Nanobody design against a bacterial Schlafen AlbA-2 domain

The site on this bacterial Schlafen AlbA-2 domain-containing protein posed a problem of mixed chemistry. Charged and polar side chains lay among hydrophobic ones across helices, strands and loops, so a binder had to cover nonpolar surface without stranding the polar groups beside it. The structures and binding effects described here were all calculated, and none was measured.

Target sequence: MNSETNRIEYKQELIDDLEKEAIAFLNYHEGGVIYIGIDKTGKAVGVSDIDGDMLKIKDRLKNNIMPSCLGLFDVSVEGVDSKNVIKITLASGTEKPYYIKKLGMSERGTFIRVGTSAEPMPVKMIESLFAKRTRNSIGKIKSPNQNLTFEQLKIYYEGSGKTLNQQFTSNLELITEEGEYNYVAYLLADTNGISVKVAKYNGFDRVDLTENNEYGYCSLIKATKQVLFITIIPRKCHLNLSSLMIELRLHHLAVCHKA

Starting nanobody sequence: QVQLVESGGGLVQAGGSLRLSCAASGFSSDIYELAWYRQAPGKEREWVAAILIPGDIIKYADSVKGRFTISRDNAKNTVYLQMNSLKPEDTAVYYCYVESTDDYWGQGTQVTVSA

Structure prediction before any mutation:
């Protein structure tokens, strides 16, 4: 075999670092391959218990990595120089960041491939990937209340010289694929049962806090249209809006679509 | 709008040097990785060098170690590839790669190394 690359990792035997290497590839834009039974020089040494090690690998990847990476890996046997080796193929994951379950989403449990090595993922990258993942998922969460009204939203758009058409829930991405109101719709409805805290920053980073306010009900529409916001929710809130607040800072101008 | 503008490619004799530049603009998020890739005619694109930010962890492909140097200038949002002791095997289109919240590729710059 040739030398290791940015997409190829060699392991002489199955060791404790399996999850670290797999996570690094799941978080990497190209994915990659881990060979078990090849030394660092690319020489095949083989695996003594192929079937046993394949079962251990599948079990460890299934149970020890968050979020689930099922469907993102394949474990097979390959013949190299008259030796049997295990080939673990890993896709680039779509729900980054991936991390070791027991260590959590931290620099200790989260890794990224850099050249031929798995490196701890920087904290700011972890936070940014998690915010993006949360933003992408919030439109998929079904609203706890399906009896929603949007008169304040209509008034807001009329004040901007626009009229919401009858397809506004679809056009503004307020419904799930199943056609039910999503959690964005719940937050933008005339009434909801939640307090939303908004932190306002000067500029596009989180350095200069200029406001830290708590908004009820439909006030969020005004906040998202005029400044980049971070909404800070008390830990007692049963909804984890800290992820929503990060998402609002990044891109929630798109939730309130101006056609 | 994100833009990656590569420059510095060209024709050079074996043993010569070139310095590639990639100017990055329009990013609203932090940049986490800067890299160079290359693609020779009829071959798959291959990784050449990368910088992980922060910490400036730098890695090279074995084929270019000791000959190529990747670097960056944060003030100008620019990544460089200094290529020394060039060989005909280094002939390829060189691509700048930037990872932030999403990944971005440059259009490529041709490097041709004559015997």
């Amino acid at each position: 075999m040739n030398s290791e690359t940015n997409r190829i990792e060699y392991k002489q035997e199955l060791i404790d670092d399996l999850e670290k290497e797999a996570i690094a590839f799941l978080n990497y834009h190209e994915g990659g391959v881990i060979y078990i039974g090849i030394d660092k020089t690319g020489k095949a040494v083989g695996v003594s218990d192929i079937d046993g090690d394949m079962l251990k690998i599948k079990d460890r990847l299934k149970n020890n990595i968050m979020p689930s990476c099922l469907g993102l890996f394949d474990v097979s046997v390959e013949g190299v120089d008259s030796k049997n080796v295990i080939k673990i193929t890993l896709a680039s994951g779509t729900e980054k960041p991936y991390y070791i379950k027991k260590l959590g989403m931290s620099e200790r449990g989260t890794f990224i491939r850099v050249g031929t090595s798995a490196e701890p993922m920087p904290v700011k990258m972890i936070e940014s990937l998690f915010a993006k993942r949360t933003r992408n998922s919030i439109g998929k969460i079904k609203s706890p209340n399906q009896n929603l009204t949007f008169e304040q939203l209509k008034i807001y758009y009329e004040g901007s010289g626009k009229t919401l058409n009858q397809q506004f829930t679809s056009n503004l991405e307020l419904i799930t694929e199943e056609g039910e109101y999503n959690y964005v719709a719940y937050l933008l409805a005339d009434t909801n049962g939640i307090s939303v805290k908004v932190a306002k920053y000067n500029g596009f980073d989180r350095v200069d806090l200029t406001e830290n306010n708590e908004y009820g009900y439909c006030s969020l529409i005004k906040a998202t249209k005029q400044v980049l916001f971070i909404t800070i929710i008390p830990r007692k809130c049963h909804l984890n809006l800290s992820s929503l607040m990060i998402e609002l800072r990044l891109h929630h101008l798109a939730v309130c679509h101006k056609a | 709008q994100v833009q990656l503008v590569e420059s510095g490619g060209g024709l050079v004799q074996a043993g010569g040097s070139l310095r590639l530049s990639c100017a990055a603009s329009g990013f609203s998020s932090d940049i986490y990785e800067l890299a160079w890739y290359r693609q020779a005619p009829g071959k798959e694109r291959e990784w050449v060098a990368a910088i992980l930010i922060p910490g400036d962890i730098i890695k090279y492909a074995d084929s270019v170690k000791g000959r190529f140097t990747i670097s960056r200038d944060n003030a100008k949002n620019t990544v460089y590839l200094q290529m020394n002791s060039l060989k005909p095997e280094d002939t390829a289109v060189y691509y700048c790669y930037v990872e932030s919240t999403d990944d971005y590729w440059g259009q490529g710059t041709q490097v041709t190394v004559s015997a």

Residues are numbered sequentially along each chain, without an antibody numbering scheme. In the starting model, the nanobody's CDR1 and CDR3 met the target helix running from Lys124 to Lys132, while CDR2 lay across the target's stretch from Ile112 to Pro122. Framework Tyr37 and CDR3 Tyr97 engaged the target loop around His29, and framework Trp47 and Asp62 reached the target's Asn6 and Ser3, respectively. Each round was built on the best design so far and compared with it.

Round 1. Changing Tyr32 to Asp in CDR1 and Ile57 to His in CDR2 gave a large predicted loss. The tyrosine had rested against the target's Lys124, Met125 and Ser128 and hydrogen-bonded to the Lys124 backbone, while the isoleucine had leaned on the target's Glu119. The variant could not be placed reliably on the target. Both changes traded hydrophobic surface for polar groups, a plausible cost, but their effects could not be separated.

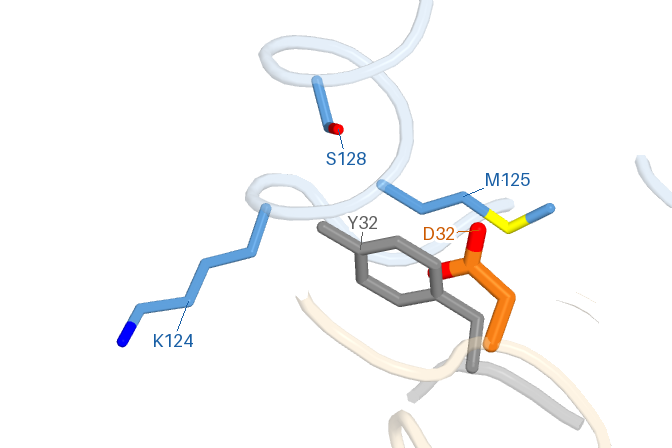
Tyr32 to Asp, laid onto the earlier design's pose near target Lys124, Met125 and Ser128, with the old side chain gray, the new one orange and target residues blue. Throughout, dashed lines are the polar contacts of just the one model drawn; the text counts only contacts that most of the models share.

Round 2. With Ser28 changed to Leu in CDR1 and Asp103 to Ser in CDR3, the design was inferior by the score. Position 28 had no lasting contact with the target before or after. Asp103 had only grazed the target's His29, and serine gave up even that. Such small differences did not explain the result.

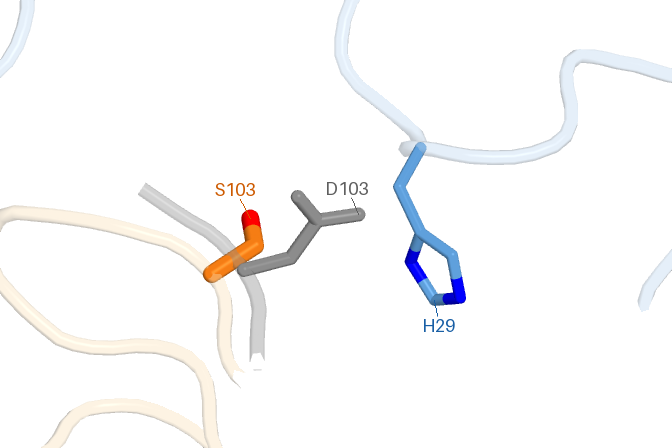
Asp103 to Ser, shown with target His29.

Round 3. Ser28 to Thr, paired with Thr101 to Asp in CDR3, was strongly disfavored by the calculation. Position 28 again stayed out of steady contact. The backbone of Thr101 had hydrogen-bonded to the target's Lys132, whereas the aspartate hardly reached that residue. The binder's Asp102 also lost its salt bridge to Lys132, and its Lys59 lost a hydrogen bond to the target's Ser117. An acid near a lysine might look attractive, but adding it beside Asp102 and Asp103 may have unsettled the loop. Neither change was tested alone.

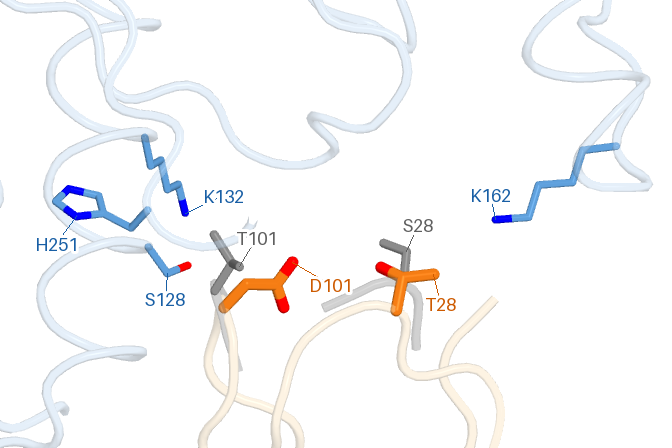
Thr101 to Asp and Ser28 to Thr, with target Ser128, Lys132, Lys162 and His251.

Round 4. Asp30 to Tyr, in CDR1, made predicted affinity much lower. The aspartate had merely brushed the target's Lys124, yet with tyrosine the calculation found no dependable binding arrangement. So faint a contact did not account for so large an effect.

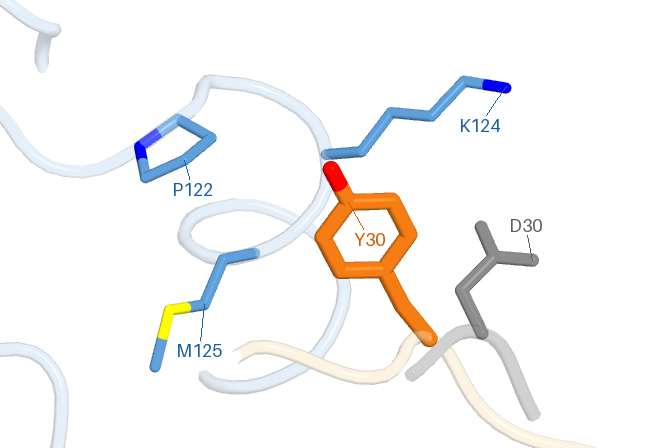
Asp30 to Tyr, laid onto the earlier design's pose beside target Pro122, Lys124 and Met125.

Round 5. A large predicted loss followed the change of Ile57 to Tyr. Isoleucine had fitted against the target's Glu119, on a strand, and with tyrosine the nanobody's position became uncertain. A long, flat ring was perhaps a poor substitute for the shape of a compact branched side chain, even though its hydroxyl could in principle bond to a glutamate.

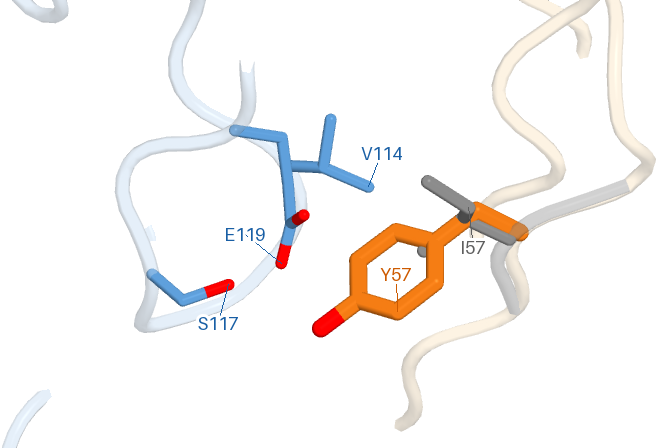
Ile57 to Tyr, overlaid on the earlier design's pose with target Val114, Ser117 and Glu119.

Round 6. Asp30 to Gly was far inferior by the score. The side chain that had grazed the target's Lys124 was gone, and again no trustworthy complex emerged. Since both a large replacement and the smallest one had this effect, crowding alone was an unlikely cause. The aspartate may have shaped CDR1 or supplied a longer-range attraction to the lysine, though the contacts established neither.

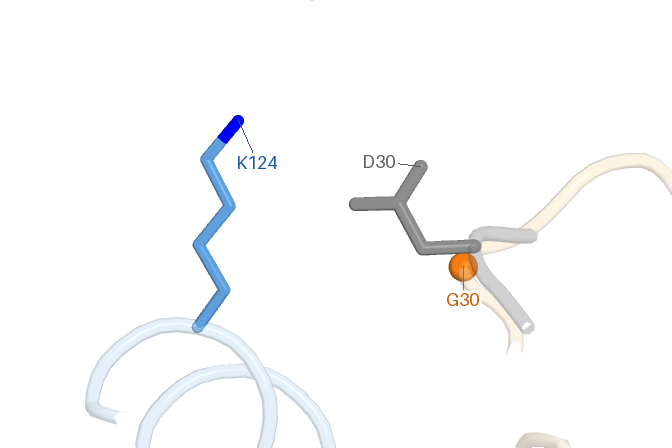
Asp30 to Gly, laid onto the earlier design's pose near target Lys124.

Round 7. Predicted affinity was lower when Asp102 in CDR3 was changed to Asn. The salt bridge to the target's Lys132 became a hydrogen bond. Asparagine keeps nearly the size and shape of aspartate while dropping its charge, so the comparison suggested that the charge itself was useful here.

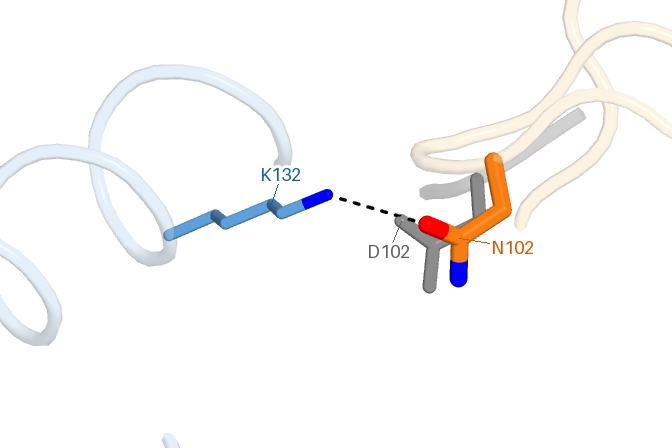
Asp102 to Asn, shown with target Lys132.

Round 8. Thr101 to Leu brought a predicted gain. Leucine kept the backbone hydrogen bond to the target's Lys132 and added close contact with Ser128, Leu129 and Lys132, all on the same face of the helix. Leu129 and the hydrocarbon stem of the lysine offer nonpolar surface, which probably suited leucine better than the short threonine or the aspartate of round 3. This variant became the best design so far, and Leu101 was carried forward.

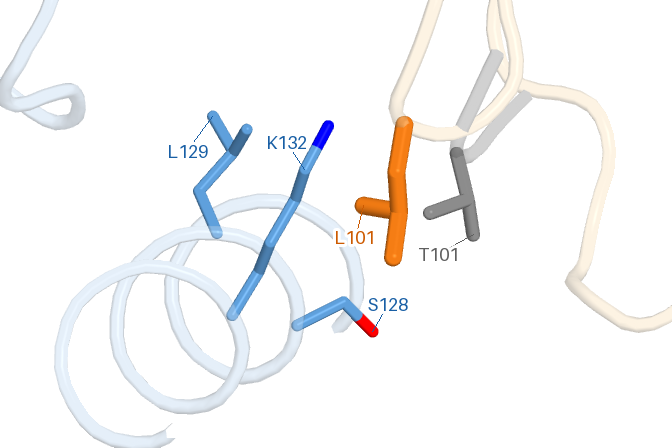
Thr101 to Leu, with target Ser128, Leu129 and Lys132.

Round 9. Tyr97 to Phe and Ser100 to Met, both in CDR3, were together favored by the calculation. Phenylalanine stayed against the target's His29 but lacked the tyrosine's hydrogen bond to it. Methionine lightly touched the target's Leu129, where serine had made no steady contact. Meanwhile the binder's unchanged Glu99 settled against His29 and hydrogen-bonded to both its side chain and its backbone, and the binder's Leu52 lost contact with the target's Ile112. Glu99 may have more than replaced the missing hydroxyl, but the credit could not be assigned to either change. Both were kept, along with Leu101, in the new best design so far.

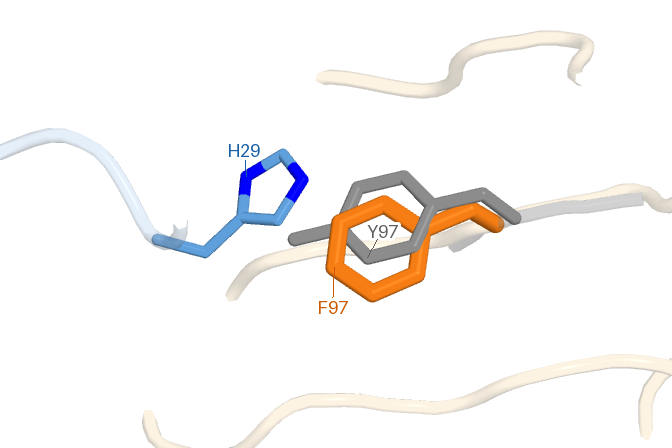
Tyr97 to Phe, shown with target His29.

Round 10. Combining Tyr32 to Arg with Pro54 to Ile in CDR2 left predicted affinity far lower. In the best design so far, Tyr32 lay against the target's Lys124 and Met125, and Pro54 against the target's Pro122. The variant had no reliably modelled position. Arginine would bring positive charge near a lysine, and removing proline could loosen CDR2, so either change might have been responsible.

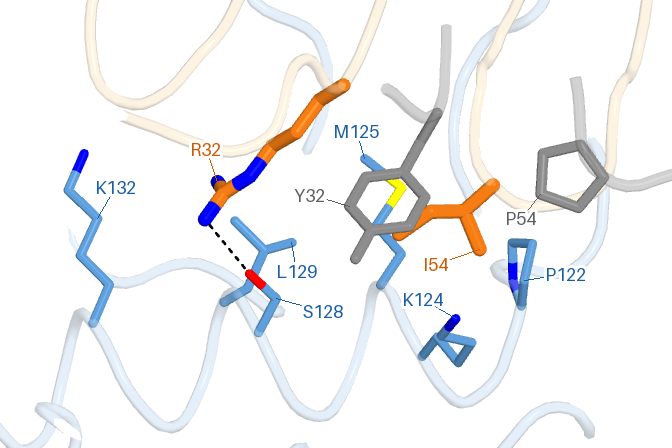
Tyr32 to Arg and Pro54 to Ile, with target Pro122, Lys124, Met125, Ser128, Leu129 and Lys132.

Round 11. Tyr32 to Phe left predicted affinity essentially unchanged. Phenylalanine covered the target's Lys124 and Met125 just as tyrosine did, and the starting model's hydrogen bond from this position was already absent. The ring therefore seemed to matter more than the hydroxyl, consistent with the losses in the paired changes that put Asp or Arg here. Tyr32 was retained.

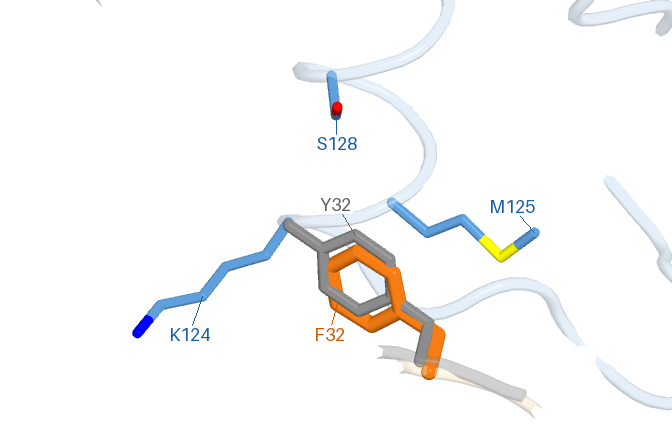
Tyr32 to Phe, with target Lys124, Met125 and Ser128.

Round 12. The calculation disfavored Glu99 to Gln. Glutamate had nestled against the target's Tyr28 and His29 and hydrogen-bonded to the histidine's side chain and backbone. Glutamine made only glancing contact with the target's His29, Ile112 and Met125, and a new contact between the binder's Asp103 and His29 did not make up the difference. A carboxylate accepts hydrogen bonds at both oxygens, which probably suited this loop better than an amide did.

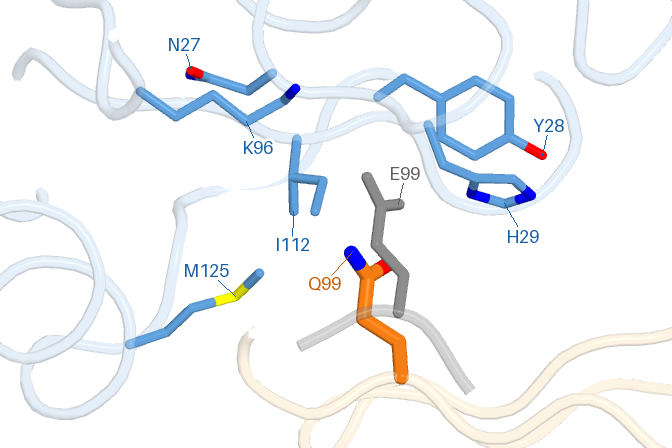
Glu99 to Gln, among target Asn27, Tyr28, His29, Lys96, Ile112 and Met125.

Round 13. Ile57 to Leu produced a large predicted loss. Leucine still lay against the target's Glu119, but over in CDR3, Glu99 lost its packing and hydrogen bonds with the target's His29, while the binder's Asp103 moved against that histidine. The local contact did not explain this. Isoleucine's branching close to the backbone, which Leu, Tyr and His all lack, may have helped set how the whole nanobody sat.

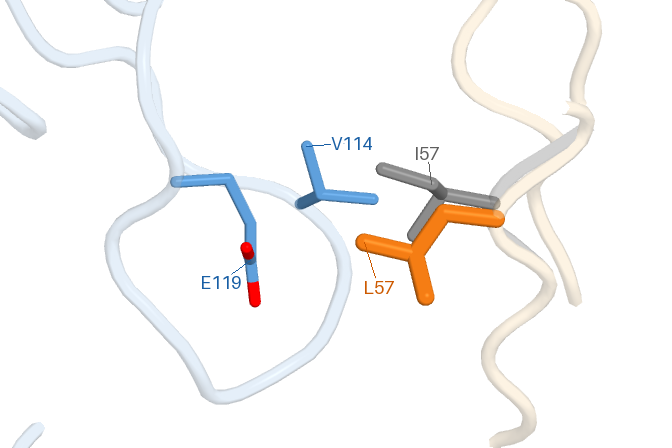
Ile57 to Leu, with target Val114 and Glu119.

Round 14. Leu52 to Gln in CDR2, together with Asp102 to Ser, was markedly inferior by the score. Leucine had covered the target's Val114 and Pro122, and aspartate had paired with the target's Lys132. No credible placement was found for the variant. Losing the charge had already been costly in round 7, and a polar amide on a hydrophobic patch may have added to the cost, although that change was not isolated.

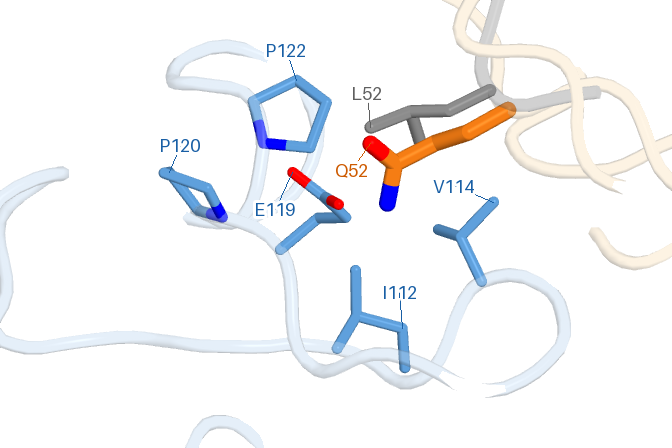
Leu52 to Gln, with target Ile112, Val114, Glu119, Pro120 and Pro122.

The best design overall came from round 9 and carried Tyr97 to Phe, Ser100 to Met and Thr101 to Leu. It was far superior to the start by the score, and its interface was modelled with confidence.

Final nanobody sequence: QVQLVESGGGLVQAGGSLRLSCAASGFSSDIYELAWYRQAPGKEREWVAAILIPGDIIKYADSVKGRFTISRDNAKNTVYLQMNSLKPEDTAVYYCFVEMLDDYWGQGTQVTVSA

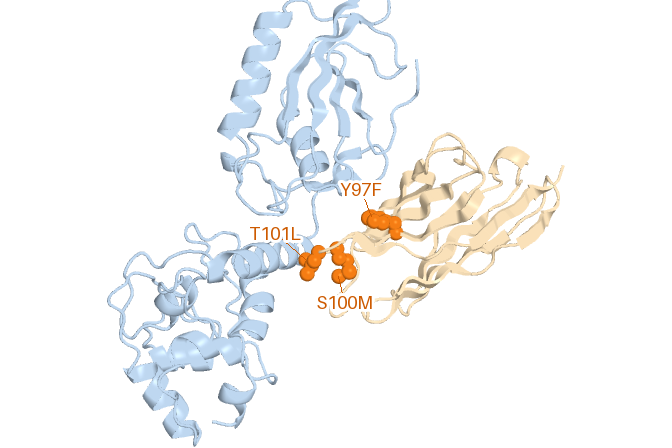
The whole final complex, with the target pale blue, the binder pale orange and the side chains that differ from the start as orange spheres.

Against the target's helix, the predictions favored an aromatic ring at binder position 32 over Lys124 and Met125, a leucine at 101 over Ser128, Leu129 and Lys132, and an acid at 102 to pair with Lys132. At the target's His29, they favored the carboxylate of binder Glu99, with Phe97 and Met100 supported only as a pair. In CDR2 they favored isoleucine specifically at 57, against the target's Glu119, and were consistent with keeping nonpolar Leu52 and Pro54 on the target's Val114 and Pro122 patch. The binder's Tyr37, Trp47, Lys59 and Asp62 also contributed contacts but were never varied. The changes to avoid, by these calculations, were neutralizing the binder's Glu99 or Asp102, replacing Ile57 even with its isomer, and replacing Asp30 despite its slight contact. On the weaker evidence of paired changes, charge at 32 or 101 and a polar side chain at 52 also looked unfavorable.